The binder covers a patch made mostly of strands, with a few adjoining loops, on a porin family protein from Solimonas. Leucines and valines lie there among glycines, serines and aspartates, so the surface is partly greasy and partly acidic.

Target sequence: MNFLKSGIAAALLVGPCLAFAATPGYLDGYYTADSKLKVHVPGAGSGDDSGDGYGLRVAAPIGDTLFVAAEYQTANLDDSDTDIDQIRAGLGFMMGEQLRFGGLAEYVHLKLDAGGGDSSTPDGYGLHGRIEFAPLPAATLYGQLGYVRVSDHGSADGLEWQVGAAYNFTPMFGAFADYRSTDLKDSDNVDIKLDDVRLGLRWNFGAM

The binder is a nanobody, numbered straight along its chain rather than by an antibody scheme, and it starts as: EVQLVESGGGLVQAGGSLRLSCVASGITLDKYRTAWYRQPPGNERDWVATIYDVESIYADSVKGRFTVSRDNAKNTLYLQMNSLEPEDTATYYCWDHSYDIWGQGTLVTVSS

Predicted complex (target, then binder):
Amino acid sequence: MNFLKSGIAAALLVGPCLAFAATPGYLDGYYTADSKLKVHVPGAGSGDDSGDGYGLRVAAPIGDTLFVAAEYQTANLDDSDTDIDQIRAGLGFMMGEQLRFGGLAEYVHLKLDAGGGDSSTPDGYGLHGRIEFAPLPAATLYGQLGYVRVSDHGSADGLEWQVGAAYNFTPMFGAFADYRSTDLKDSDNVDIKLDDVRLGLRWNFGAM
Amino acid sequence: EVQLVESGGGLVQAGGSLRLSCVASGITLDKYRTAWYRQPPGNERDWVATIYDVESIYADSVKGRFTVSRDNAKNTLYLQMNSLEPEDTATYYCWDHSYDIWGQGTLVTVSS
């Protein structure tokens, strides 16, 4: 049930090794303050549900330009008591200084688990463009826009975007807030929308 | 032969409850999308409730009173109907997305 404990252990083992050998990366721990799932079925109506949860996100640079990223996120929806778990892992690049731009390609694994043994595990990929702006040395504003495709016994695809801000209280520790919206449509034109408000703390590893 | 068979209909007083069942044979119920519809006497078939993947959605007229669920082990779709009103009188049908197939229906009559 609690996959986070296994994911945390794996992330901790990988993180210290990468920080020891590379330029600074970061590890985020966060609360999903509002996680909403909306489903609209043409000719049959709409439903929505919301909840909260938590997650972990890591990014580790490879040299000056490349980075690897991984994320685990979970939320429980209030009305249906459905768990939504996400595992993402990928490779990206960023270029620039105060204004940075780049991209990310990632594997996406979702698990939707309604109580009583009913579950769905779509997986696929995401391709995103990313921009970051540092209005102050300790602050970063960021945005991401991309395409996500996942499948199980049918497929769904569409746009995903993210906006957020991070602020470092010290070179080692900071906080962030962001919002991610994933808006998918399946082959029968069913609309599936997942929105997450995330608030968290950041550990910049490898900082001296 | 593929078919859906509804059961559990009958006569019930207003305020009462009924649980309808829809058993699939010859196919596995579509885990992705299954639904209940109803046809009131002399009227067109109206949508009642749908399970899409793991989410349930309902028509406004039945929200809070009806609950749809699925038992994958029994290949059965359920509709729990509470606080029934005379306006709920109809023949209730289940529907399966994969085969676009309907059951033959079960009659629910709600008396005053």

Every structure and binding effect here is a computed estimate, presumably a sensible one, and nothing has been measured.

## K31R and I57S

The binder's K31, in CDR1, has no steady contact, while its I57, in CDR2, rests on target V41, S46 and G47. What happens with K31R and I57S? The mutant is predicted to bind worse than the start, and it has no reliable placement on the target. Serine may be too small to cover what isoleucine covers, though the two substitutions cannot be separated.

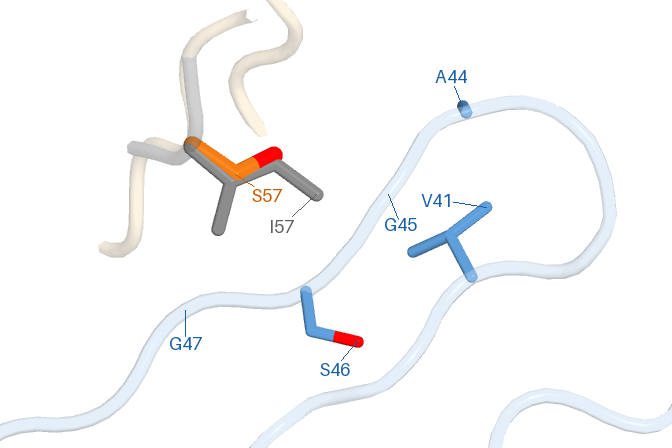
I57S near target V41, S46 and G47, with the binders superimposed, the old side chain gray, the new one orange and target residues blue. In every panel, a dashed line is a polar contact in that particular model; the text counts only contacts that most of the models share.

## D53Y, V54L and I57V

In CDR2, D53 hydrogen-bonds to target S120, V54 touches target L112, D118 and S119, and I57 lies over target V41. How do D53Y, V54L and I57V fare? Together they are predicted to diminish binding, so the start stands. The model cannot settle on a pose, which leaves no contacts to explain the result.

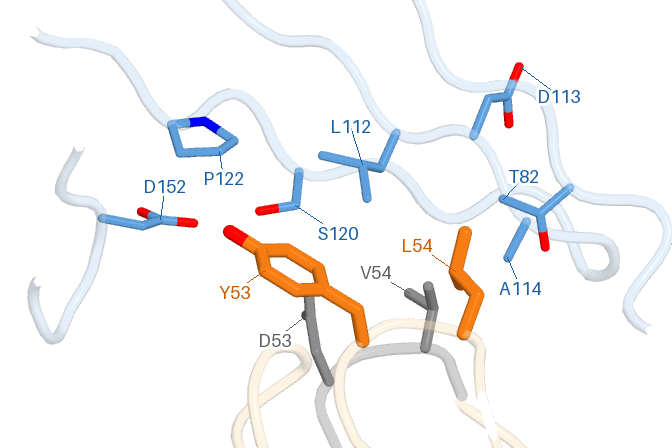
V54L and D53Y near target L112, A114 and S120.

## Y52S and E55D

The binder's Y52 lies against target V39, V190 and I192 and hydrogen-bonds to D186. Its E55 touches target L37 and hydrogen-bonds to S80, close to the like charge of D49. What do Y52S and E55D do? We expect a weaker binder, with an uncertain pose. Serine probably cannot replace the ring's packing, and aspartate keeps the negative charge.

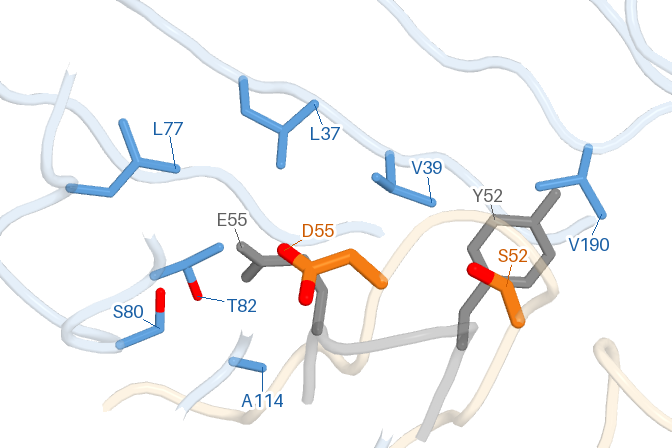
E55D and Y52S near target L37, V39, S80 and V190.

## K31N and V54Y

K31N alters a binder residue with no steady partner, and V54Y puts a large ring where valine meets target L112, D118 and S119. Is there room for it? This mutant is predicted to bind worse than the start. Crowding at position 54 is possible, but without a dependable pose it remains a guess.

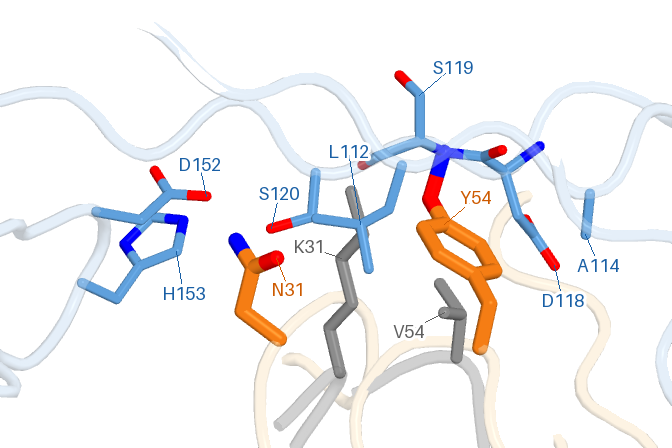
V54Y and K31N near target L112, D118, S119 and H153.

## K31T, Y52R and D53L

K31T comes with Y52R, which replaces the ring on target V39, V190 and I192, and D53L, which removes the hydrogen bond to target S120. Can arginine stand in for tyrosine near the target's acidic D186? The set is expected to give a weaker binder, and no clear pose emerges. A flexible, charged side chain may suit those greasy neighbors poorly.

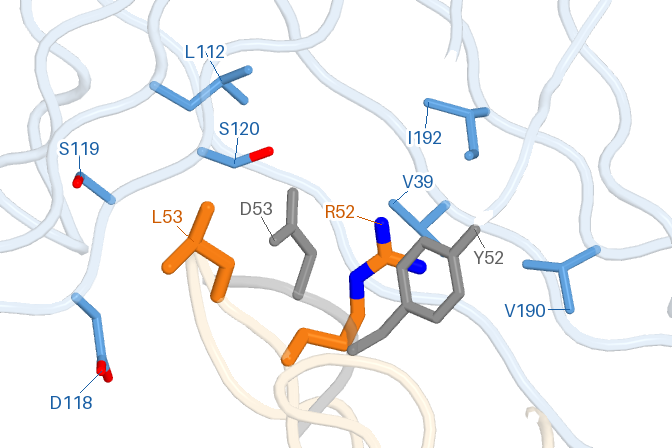
Y52R and D53L near target V39, S120, V190 and I192.

## Y32R, Y52E and V54I

The binder's Y32 leans on target H153, Y52 bonds to target D186, and V54 sits against target L112. Where do Y32R, Y52E and V54I lead? Predicted binding is worse, and the placement is unresolved. Two aromatic contacts go at once, and glutamate could be repelled by D186.

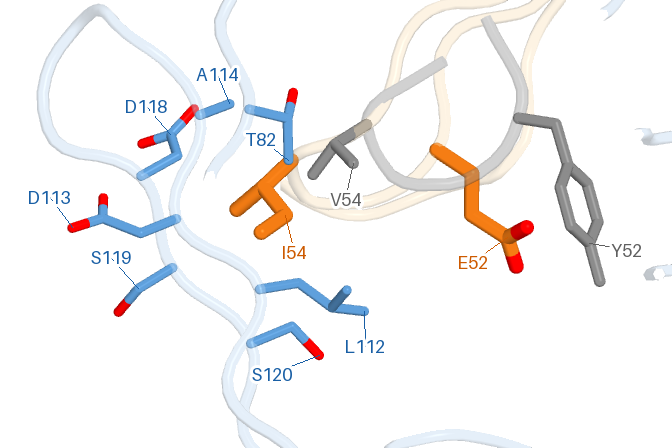
V54I and Y52E, with target L112, A114, D118 and S119.

## Y52D and I57R

Y52D and I57R put opposite charges where the binder covers target V39, V190 and I192 on one hand and V41 on the other. How does the surface take them? The pair is predicted to diminish binding, with no trustworthy pose. Burying charges against nonpolar side chains is a plausible cost. The start remains the best design so far.

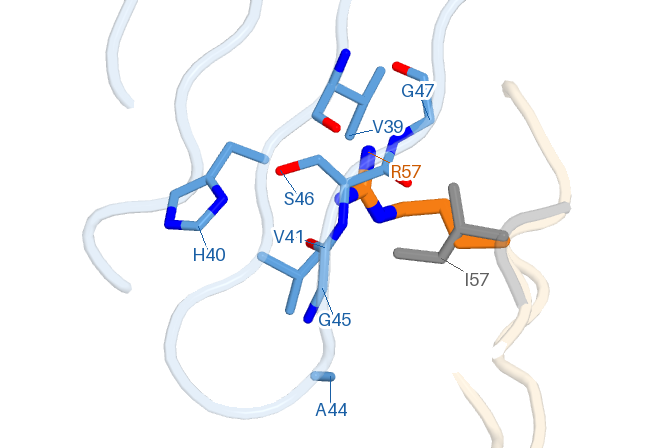
I57R near target V39, V41 and S46, with the binders superimposed.

## K31I, R33Y and E55F

The binder's K31 has no steady contact, R33 touches target V41, and E55 sits by target L37, S80 and D49. What follows when K31I, R33Y and E55F remove three charges? The mutant is predicted to bind far better, and all three substitutions are carried forward.

I31 still lacks a steady partner, but Y33 reaches target V41, D188 and V190, and F55 packs against target L37, V39 and L112. The rings probably bury more greasy surface, and losing the repulsion from D49 may outweigh losing the bond to S80. No single substitution can claim the gain.

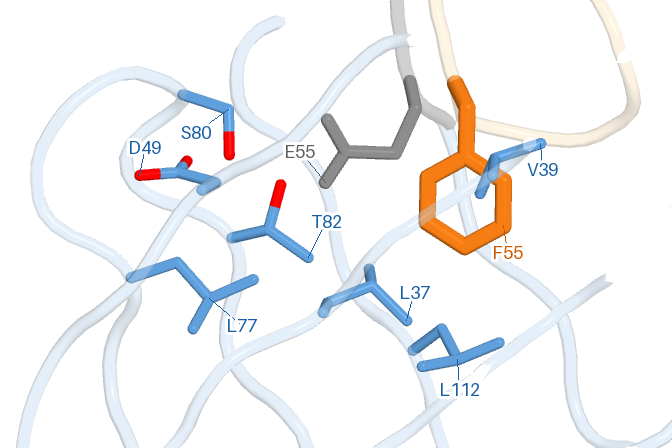
E55F among target L37, V39, D49, S80 and L112.

## Y32W and V54I

In the new design, Y32 rests on target H153, and V54 on target L112, D118, S119 and S120. Do the slightly larger side chains of Y32W and V54I help? The result is expected to be a weaker binder than the best design so far. W32 keeps H153, and I54 trades S120 for A114. Such modest shifts do not explain the decline.

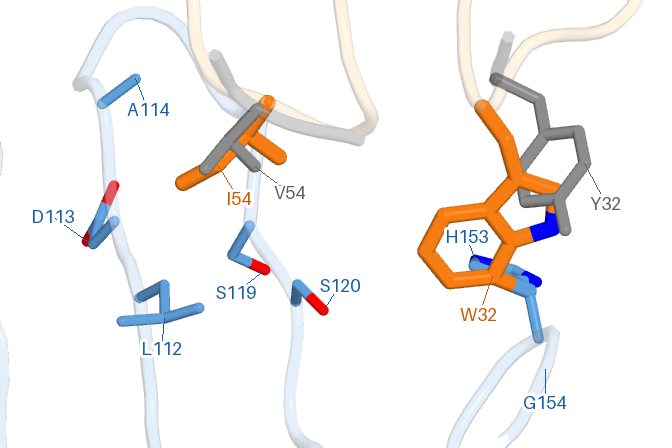
V54I and Y32W near target L112, A114, S120 and H153.

## I31N and T50W

The binder's I31 has no regular partner, and its T50, in CDR2, only grazes target V41. What comes of I31N and T50W? They are predicted to diminish binding and are dropped.

N31 brushes target H153 and W50 packs against V41, but the binder's I57 loses V41 and S46. Its F55 leaves target V39 and picks up L77, T82 and I84. The tryptophan seems to win its contact by displacing its neighbors.

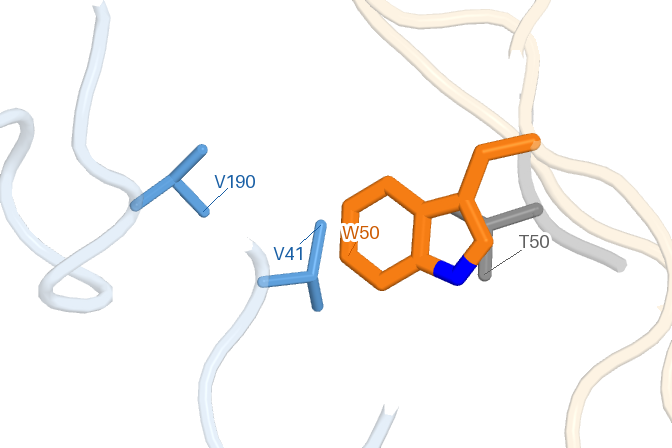
T50W beside target V41 and V190.

## I31V, Y33F and I57Q

I31V trims a residue without a steady contact, Y33F takes the hydroxyl off the ring on target V41, D188 and V190, and I57Q makes the side chain over target V41, S46 and G47 polar. How does the trio compare? It is predicted to bind worse than the best design so far.

V31 stays free and F33 keeps the same partners. Q57 touches target V39 and G47 and hydrogen-bonds to the V39 backbone, but gives up V41 and S46. The new bond may not repay that lost packing.

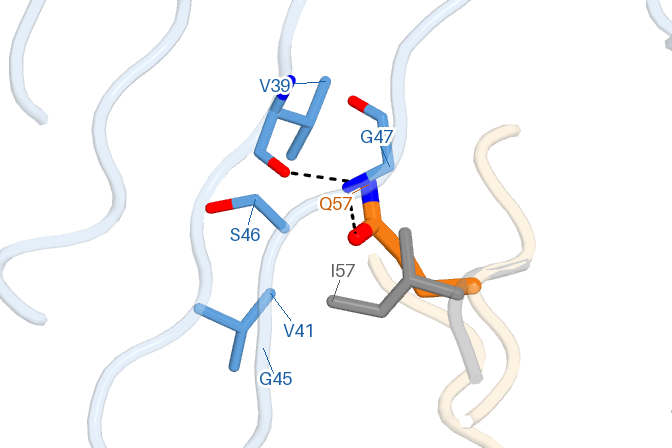
I57Q near target V39, V41, S46 and G47.

## V54T and F55I

The binder's V54 and F55 both touch target L112, and F55 also covers L37 and V39. Can V54T and F55I do the same work? We expect a weaker binder. T54 loses L112, and although I55 keeps all three partners, the binder's Y33 slips off target D188. A more polar residue beside a smaller one probably covers the greasy patch less well.

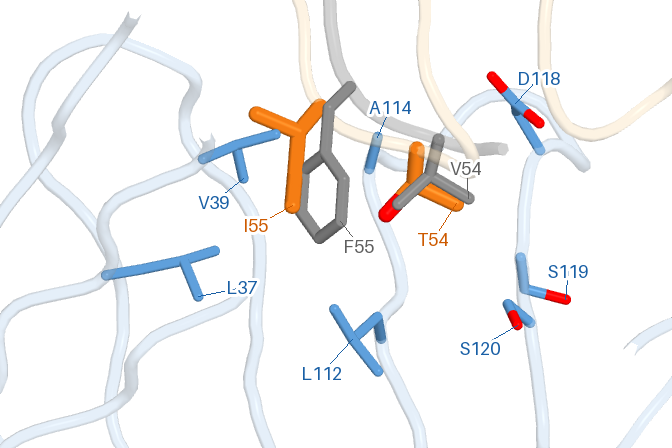
V54T and F55I near target L37, V39, L112 and D118.

## D30E, Y52N and V54I

The binder's D30, in CDR1, skims target H153, Y52 meets target D186, V190 and I192, and V54 touches target L112. What about D30E, Y52N and V54I? The mutant is predicted to bind far worse, with no reliable pose. Loss of the ring is a likely contributor, since every mutant replacing Y52 has fallen behind, though always with other substitutions.

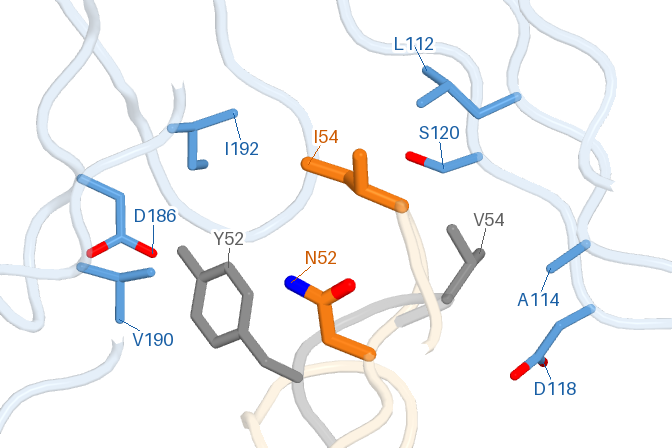
V54I and Y52N near target L112, D186, V190 and I192.

## D30P, V54A and I57T

D30P puts proline where the binder lightly touches target H153, while V54A and I57T cut back the nonpolar contacts with target L112 and V41. What is the effect? A much weaker binder is expected, and its position is uncertain. Thinner packing or a constrained CDR1 could be responsible. The K31I, R33Y, E55F mutant remains the best design so far.

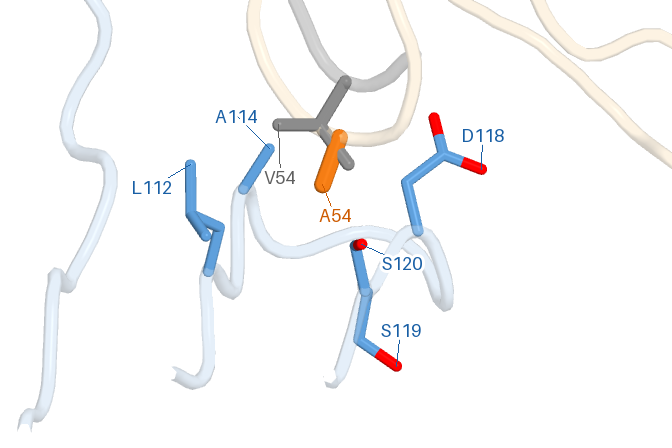
V54A near target L112, A114, D118 and S120.

## Y32W, D53F and I57F

The binder's Y32 touches target H153, D53 hydrogen-bonds to target S120, and I57 covers target V41, S46 and G47. How do the three rings of Y32W, D53F and I57F fit? They are predicted to boost binding, and all are kept.

The pose shifts. W32 now meets target L112 and hydrogen-bonds to S120, F53 packs against L37, T82, L112 and A114, and F57 spreads over V41, A44, G45 and S46. The binder's Y52 gains target V39 and V41 and its I31 gains S120, while Y33 loses V190, W47 loses G45 and V54 loses D118.

Flat rings plausibly suit strands whose small residues leave the backbone exposed. Yet Y32W, D53Y and D53L each appeared in mutants that fell behind, so the gain may depend on this combination and its pose.

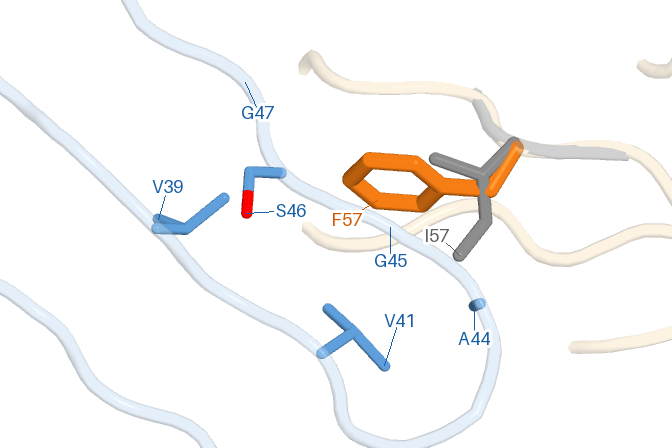
I57F near target V41, A44, G45 and S46, with the binders superimposed.

## H97K and S98Y

In CDR3, H97 touches and hydrogen-bonds to target D188, and S98 just reaches target H153. What do H97K and S98Y bring? This mutant is expected to be a stronger binder than the best design so far, and both substitutions stay.

K97 forms a salt bridge with D188, and Y98 packs against H153 and hydrogen-bonds to its backbone. The binder's Y99 also gains H153, Y33 regains V190 and F53 reaches D118, while I31 loses S120 and W32 loses L112. Charge pairing and added packing probably help CDR3 grip these target loops, though their shares are unknown.

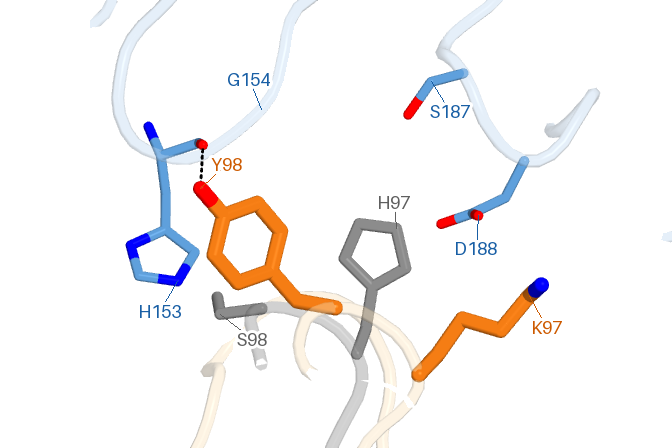
H97K and S98Y near target H153, G154 and D188.

## What this target wants

The best design overall carries K31I, Y32W, R33Y, D53F, E55F, I57F, H97K and S98Y. It is predicted to bind far better than the start, with a confidently modelled interface.

Final sequence: EVQLVESGGGLVQAGGSLRLSCVASGITLDIWYTAWYRQPPGNERDWVATIYFVFSFYADSVKGRFTVSRDNAKNTLYLQMNSLEPEDTATYYCWDKYYDIWGQGTLVTVSS

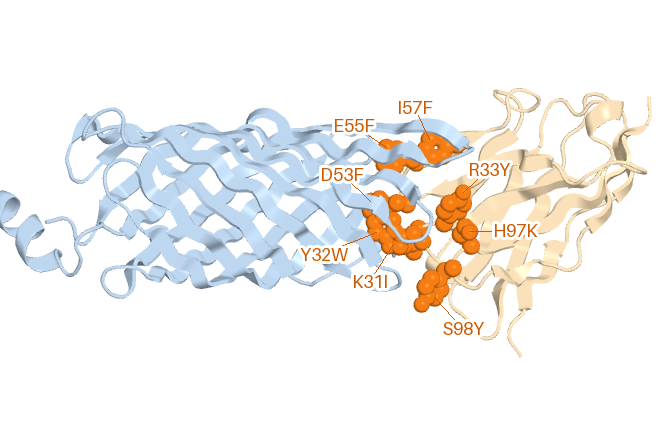
The final complex, with the target pale blue, the binder pale orange and side chains that differ from the start as orange spheres.

The predictions favor an aromatic core. The binder's Y33 and Y52 cover target V41 and V190, F53 covers L112 and A114, F55 covers L37 and V39, and F57 lies along V41 and A44 to G47.

Around that core, they favor matched polar partners. The binder's K97 pairs with target D188, framework R70 and N72 hold D118, Y52 bonds to D186, W32 to S120, and Y98 to the H153 backbone.

They disfavor replacing Y52 or V54, small or polar residues at binder position 57, an acid at 55 near target D49, and a bulky residue at 50. Because every mutant combines substitutions, each of these preferences is an inference from groups of changes.